Nanobody mutations against an IrrE N-terminal-like domain-containing protein

Target sequence: MNEYLKAVLNWGFEQGVGYQLCYRLSPVTPSGSNPKSKTVVINMNWHDPAQLPYQAAHEIGHVLNQDSGSLYMFTPSKVRYEGEANKRAIDILVPIYFEDVYPEDANIQEFLDSFHIPEKMRDWATDSIRKYYA

Starting nanobody, numbered sequentially rather than by an antibody scheme: QVQLVESGGGLVQVGGSLRLSCVVSGSVSDNSAIGWYRQAPGKRREMVADIFDDGFTLYAGSVKGRFTISRDNAKKTSYLQMNNVKPEDTGVYYCRLNFDSSYWGQGTQVTVSS

All structures here are predicted, and every binding outcome is computed from their interfaces rather than measured.

Problem: With the starting nanobody as the baseline, what does L58Q in CDR2 do?

Solution: It is predicted to destabilize the complex greatly. Leu58 packs against the target's Asn10, Phe13 and Tyr19, whereas the glutamine variant has no reliable pose. A polar amide probably suits this largely aromatic patch poorly.

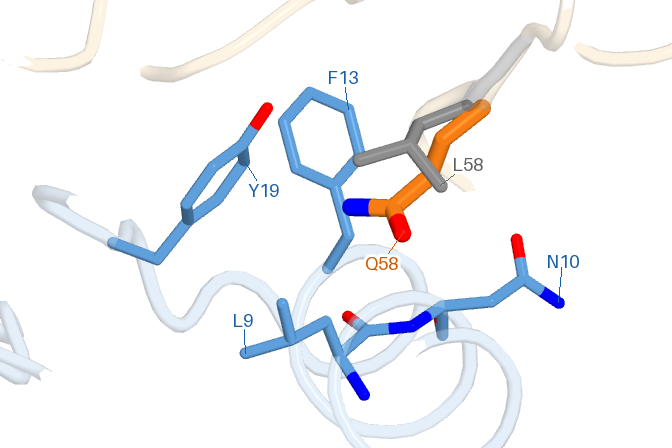
L58Q beside target Leu9, Asn10, Phe13 and Tyr19, with the old side chain gray, the new one orange and target residues blue. Only one of the repeated predictions is pictured each time, with dashes for its possible hydrogen bonds; a bond that most other predictions lack is treated as absent in the text.

Problem: How does S102Y in CDR3 fare?

Solution: Strong destabilization is predicted. Ser102 hydrogen-bonds to the target's Gln20 through both backbone and side chain. Tyrosine keeps a hydroxyl but carries it on a long, bulky ring, which may explain why no dependable binding arrangement emerges.

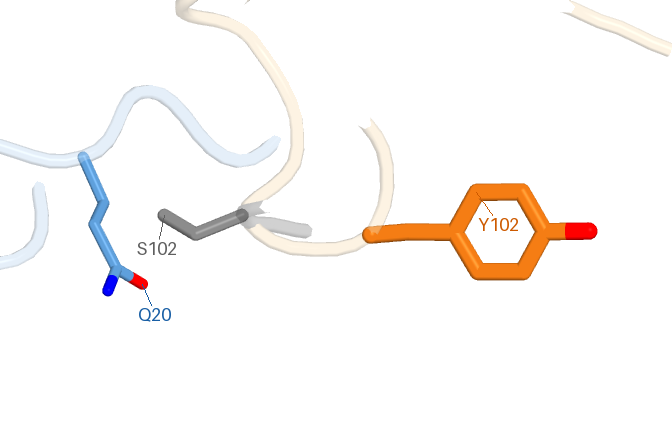
S102Y near target Gln20.

Problem: What follows from combining D50W and D54Q in CDR2?

Solution: The modelled complex is far less stable. In the baseline, Asp50 rests against target Phe13 and Tyr19 and hydrogen-bonds to the latter, while Asp54 forms a salt bridge with target Lys6. The variant cannot be placed confidently. Tryptophan's bulk or either lost charge could be responsible.

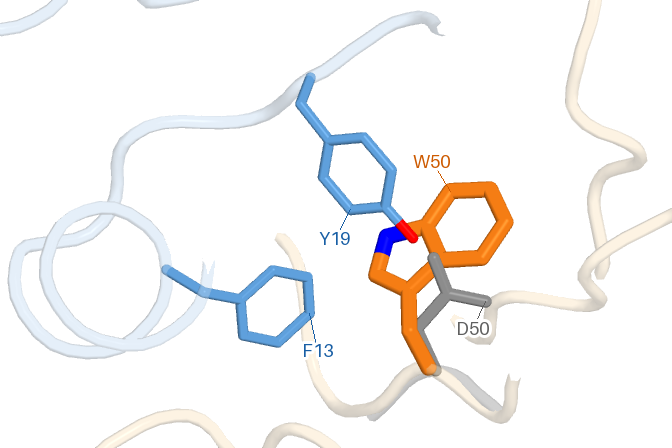
D50W beside target Phe13 and Tyr19.

Problem: What about D50E with Y59P, also in CDR2?

Solution: This pair is predicted to destabilize the complex severely, leaving its geometry uncertain. Glutamate's extra length could spoil Asp50's hydrogen bond to target Tyr19. Tyr59 only grazes target Phe13 and Glu14, but proline could distort the nanobody's backbone. The two effects cannot be separated.

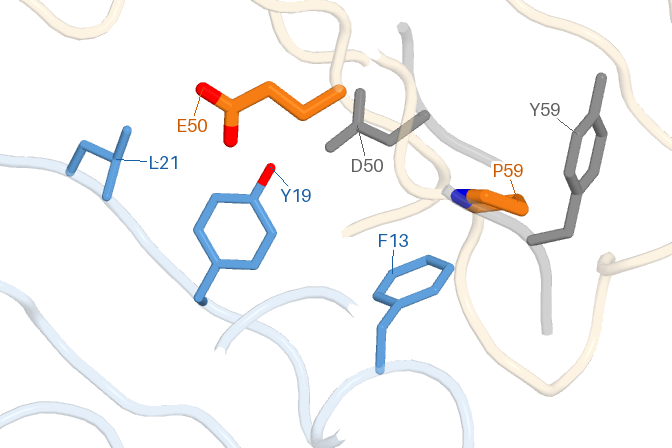
D50E and Y59P with target Phe13, Tyr19 and Leu21.

Problem: How do L58M in CDR2 and F99Y in CDR3 act together?

Solution: They are predicted to stabilize the complex, and both enter the baseline. Met58 keeps leucine's contacts with target Asn10, Phe13 and Tyr19 and also reaches Leu9. Tyr99 lies against target Tyr23, as phenylalanine did. The gain comes despite Asp54 now sitting near the like-charged target Glu3. Methionine's flexible reach is a plausible cause, but neither mutation is tested alone.

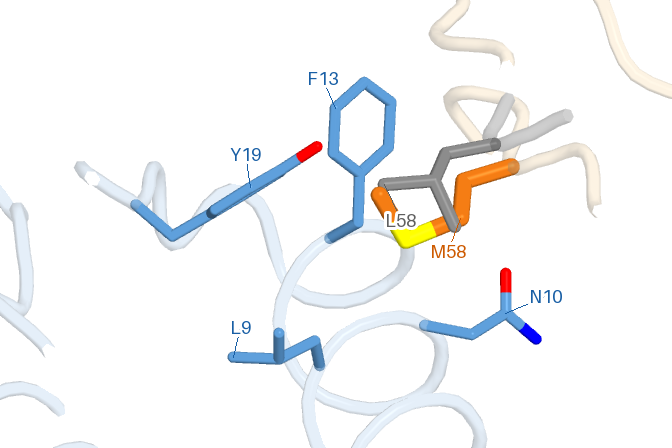
L58M among target Leu9, Asn10, Phe13 and Tyr19.

Problem: What does D54Q in CDR2 do by itself?

Solution: It sharply destabilizes the predicted complex, and no trustworthy pose remains. Neutral glutamine would relieve any repulsion from target Glu3, but cannot form Asp54's salt bridge with target Lys6. That attraction appears to matter more.

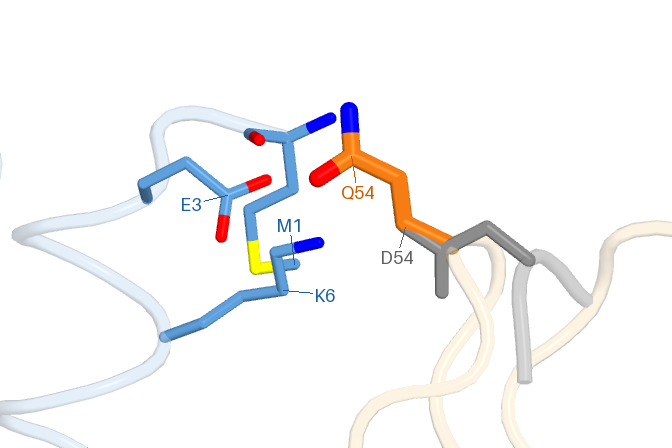
D54Q near target Met1, Glu3 and Lys6.

Problem: What is the effect of A33V in CDR1?

Solution: Stabilization is predicted, so Val33 is carried forward. Alanine only brushes target Tyr19, while valine lightly touches both Tyr19 and Leu21. Meanwhile, the nanobody's Phe52 stops packing against Leu21. Valine may fill a small hydrophobic gap, though such faint contacts do not fully explain the gain.

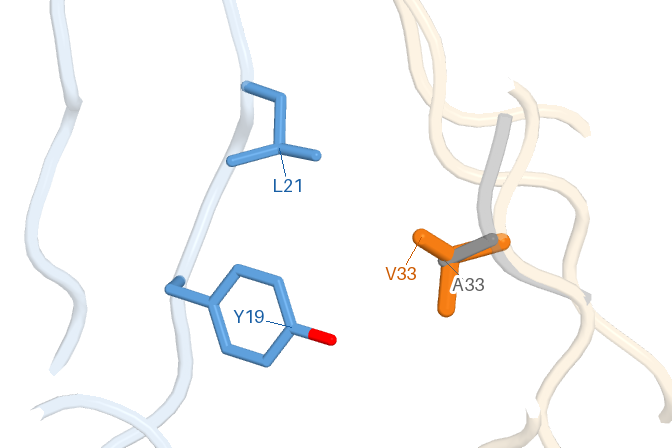
A33V beside target Tyr19 and Leu21.

Problem: How does the complex respond to Y59R in CDR2?

Solution: Its computed stability falls steeply, and the variant has no convincing placement. Tyr59 merely skims target Asn10, Phe13 and Glu14, so its contacts do not explain the loss. The ring may instead support the shape of CDR2.

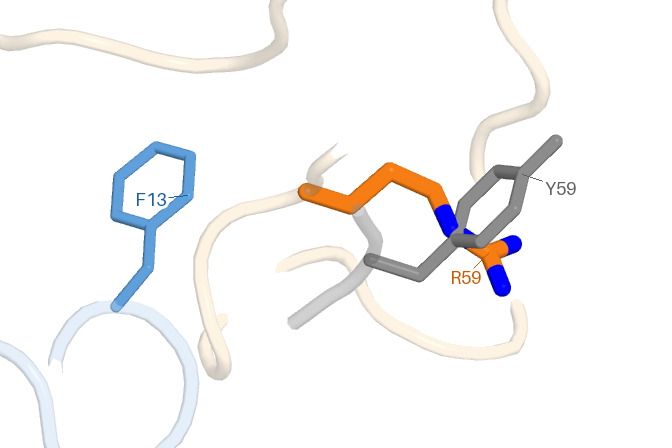
Y59R near target Phe13.

Problem: What happens when D54Q in CDR2 accompanies R96Y in CDR3?

Solution: The complex is predicted to be heavily destabilized, with no reliable pose. The mutations remove Asp54's charge opposite target Lys6 and replace Arg96, which hydrogen-bonds to target Gln20 and the Tyr19 backbone. Since D54Q is already very costly alone, tyrosine's share is unknown.

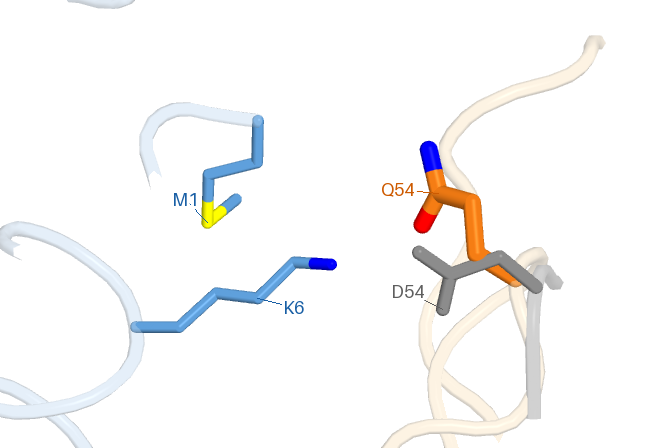
D54Q near target Met1 and Lys6.

Problem: What does R96K in CDR3 do?

Solution: It is predicted to destabilize the complex. Lys96 loses both of arginine's hydrogen bonds and just grazes target Tyr19. A new contact between the nanobody's Asp100 and target Cys22 does not compensate. The positive charge is preserved, so arginine's reach and multiple hydrogen-bond donors seem to be what count.

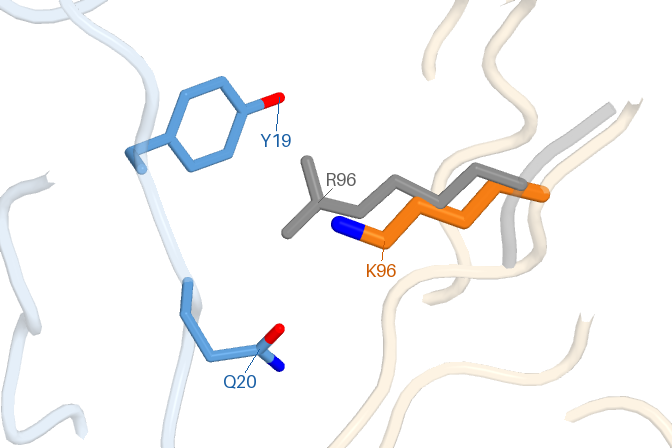
R96K beside target Tyr19 and Gln20.

Problem: How does F52N in CDR2 turn out?

Solution: A large loss of stability is predicted. Phe52 packs against target Met1, whereas Asn52 only brushes Leu21, and the nanobody shifts. Its Phe56 gains contacts with target Met1, Tyr19 and Leu21, but its Met47 leaves Val17 and Gly18, and the Asp54 salt bridge breaks. A hydrophobic residue at 52 may hold the pose in place.

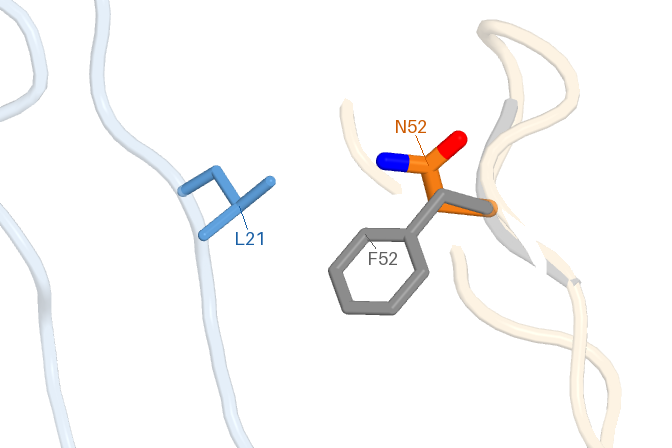
F52N near target Leu21, with the old nanobody overlaid on the new pose.

Problem: What comes of M58F in CDR2?

Solution: The mutation greatly destabilizes the modelled complex and leaves the pose unresolved. Met58 fits against target Leu9, Asn10, Phe13 and Tyr19. Phenylalanine is also hydrophobic, but its broad, rigid ring probably cannot fit where leucine and methionine do.

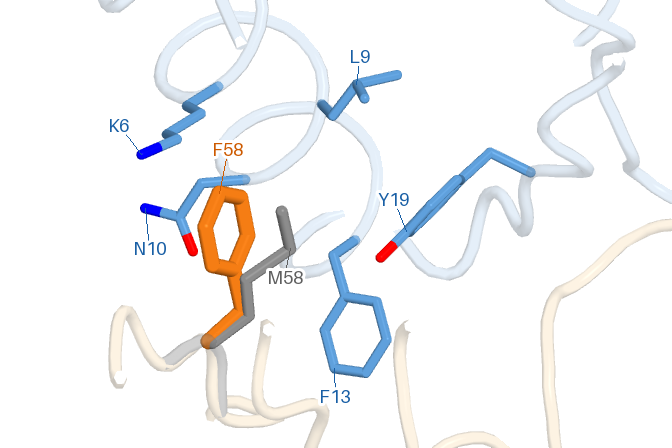
M58F among target Lys6, Leu9, Asn10, Phe13 and Tyr19.

Problem: What is the outcome of F52R in CDR2?

Solution: Severe destabilization is predicted, without a credible binding geometry. Arginine replaces the ring lying against target Met1 with a charged side chain. It probably suits that nonpolar contact poorly and may also repel the nearby target Lys6.

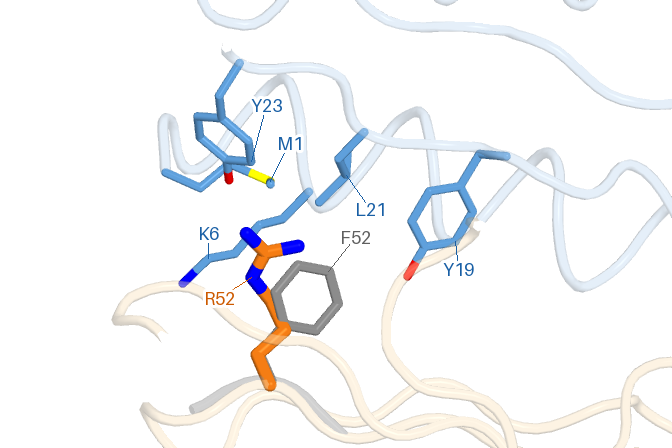
F52R with target Met1, Lys6, Tyr19, Leu21 and Tyr23.

Problem: How does D54N in CDR2 combine with S102T in CDR3?

Solution: Together they are predicted to destabilize the complex drastically, and the pose becomes uncertain. Asparagine keeps aspartate's size but lacks the charge that pairs with target Lys6. Threonine adds a methyl group beside the hydroxyl that bonds to target Gln20. The lost charge fits the D54Q result, but either mutation could contribute.

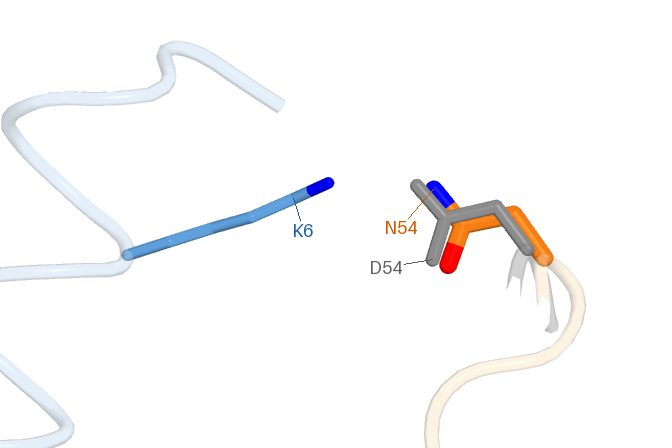
D54N near target Lys6.

Problem: What does V33I in CDR1 do?

Solution: Predicted stability is essentially unchanged, so the baseline keeps valine. Ile33 packs against target Tyr19, which valine only brushes. However, the nanobody's Asn98 loses its packing against target Gln20 and its hydrogen bond to the Leu21 backbone. These effects may cancel.

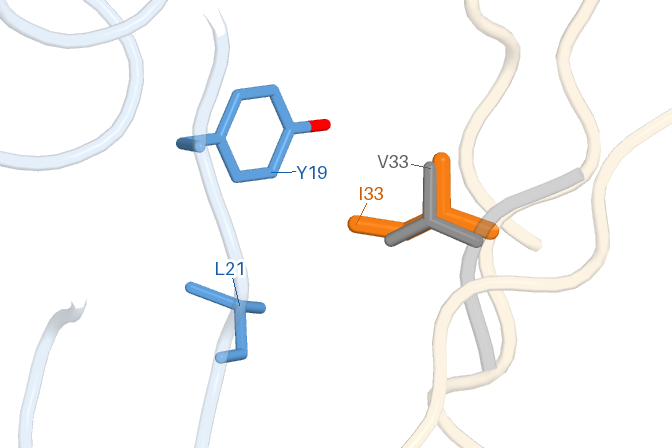
V33I beside target Tyr19 and Leu21.

Problem: How does R96H in CDR3 fare?

Solution: The predicted complex is strongly destabilized, with no dependable pose. Histidine is shorter than arginine and usually neutral, so it probably cannot bridge target Gln20 and the Tyr19 backbone. As with lysine, being able to donate a hydrogen bond seems insufficient.

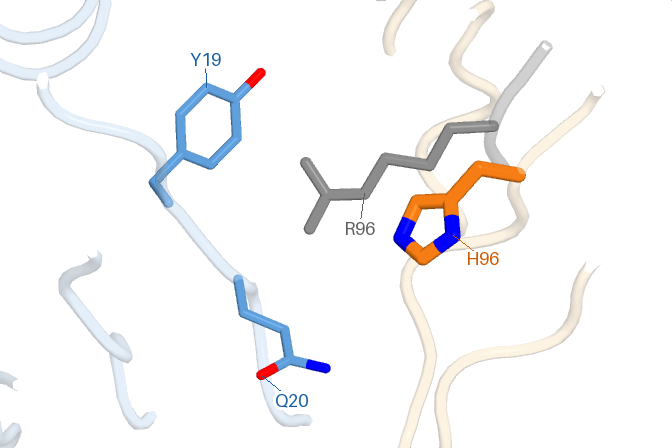
R96H beside target Tyr19 and Gln20.

Problem: What is the effect of F52L in CDR2?

Solution: It is predicted to stabilize the complex and joins the baseline. Leu52 keeps phenylalanine's contact with target Met1 and adds packing against Lys6. Unlike asparagine or arginine, leucine preserves the hydrophobic character, and its smaller shape may fit better beside the lysine's carbon chain.

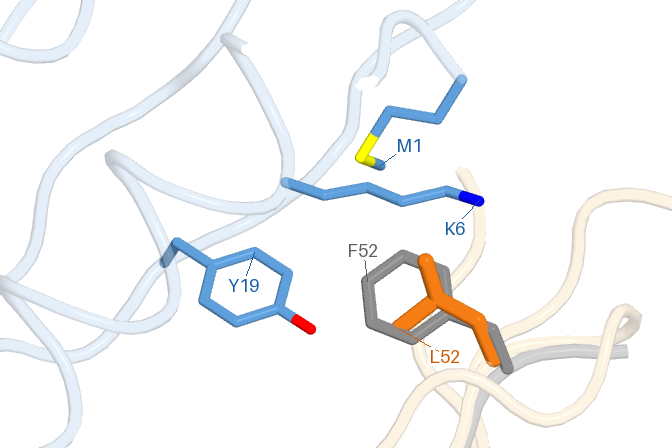
F52L with target Met1, Lys6 and Tyr19.

The best design carries A33V, F52L, L58M and F99Y, and is predicted to form a far more stable complex than the starting nanobody, with a confidently modelled interface.

Final sequence: QVQLVESGGGLVQVGGSLRLSCVVSGSVSDNSVIGWYRQAPGKRREMVADILDDGFTMYAGSVKGRFTISRDNAKKTSYLQMNNVKPEDTGVYYCRLNYDSSYWGQGTQVTVSS

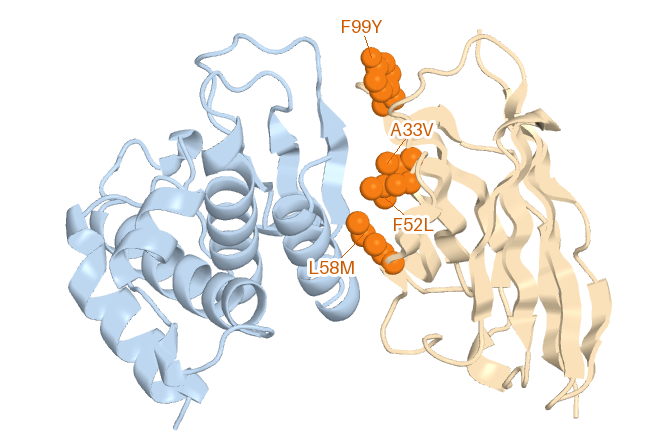
The final complex, with the target pale blue, the nanobody pale orange and the mutated side chains as orange spheres.

Against the target's helical face and its neighboring residues, the predictions favor nonaromatic hydrophobic side chains at two CDR2 positions: Leu52 beside Met1 and Lys6, and Met58 across Leu9, Asn10, Phe13 and Tyr19. They also favor Asp54's negative charge opposite target Lys6, and valine or isoleucine at nanobody position 33. The best design retains Asp50 bonded to target Tyr19, Tyr59 in CDR2, framework Met47 against target Phe13, and framework Lys64 paired with target Glu14.

Along the target's strand and following loop, the modelled interface relies on well-placed polar groups in CDR3. Arg96, Asn98 and Ser102 hydrogen-bond to target Gln20, with the first two also engaging the strand's backbone. Tyr99 rests against target Tyr23, while Asp100 bonds to the target's backbone and pairs with its Arg24.

The predictions argue against neutralizing Asp54, replacing Arg96, placing polar or charged residues at 52, putting glutamine or phenylalanine at 58, and introducing arginine at 59 or tyrosine at 102.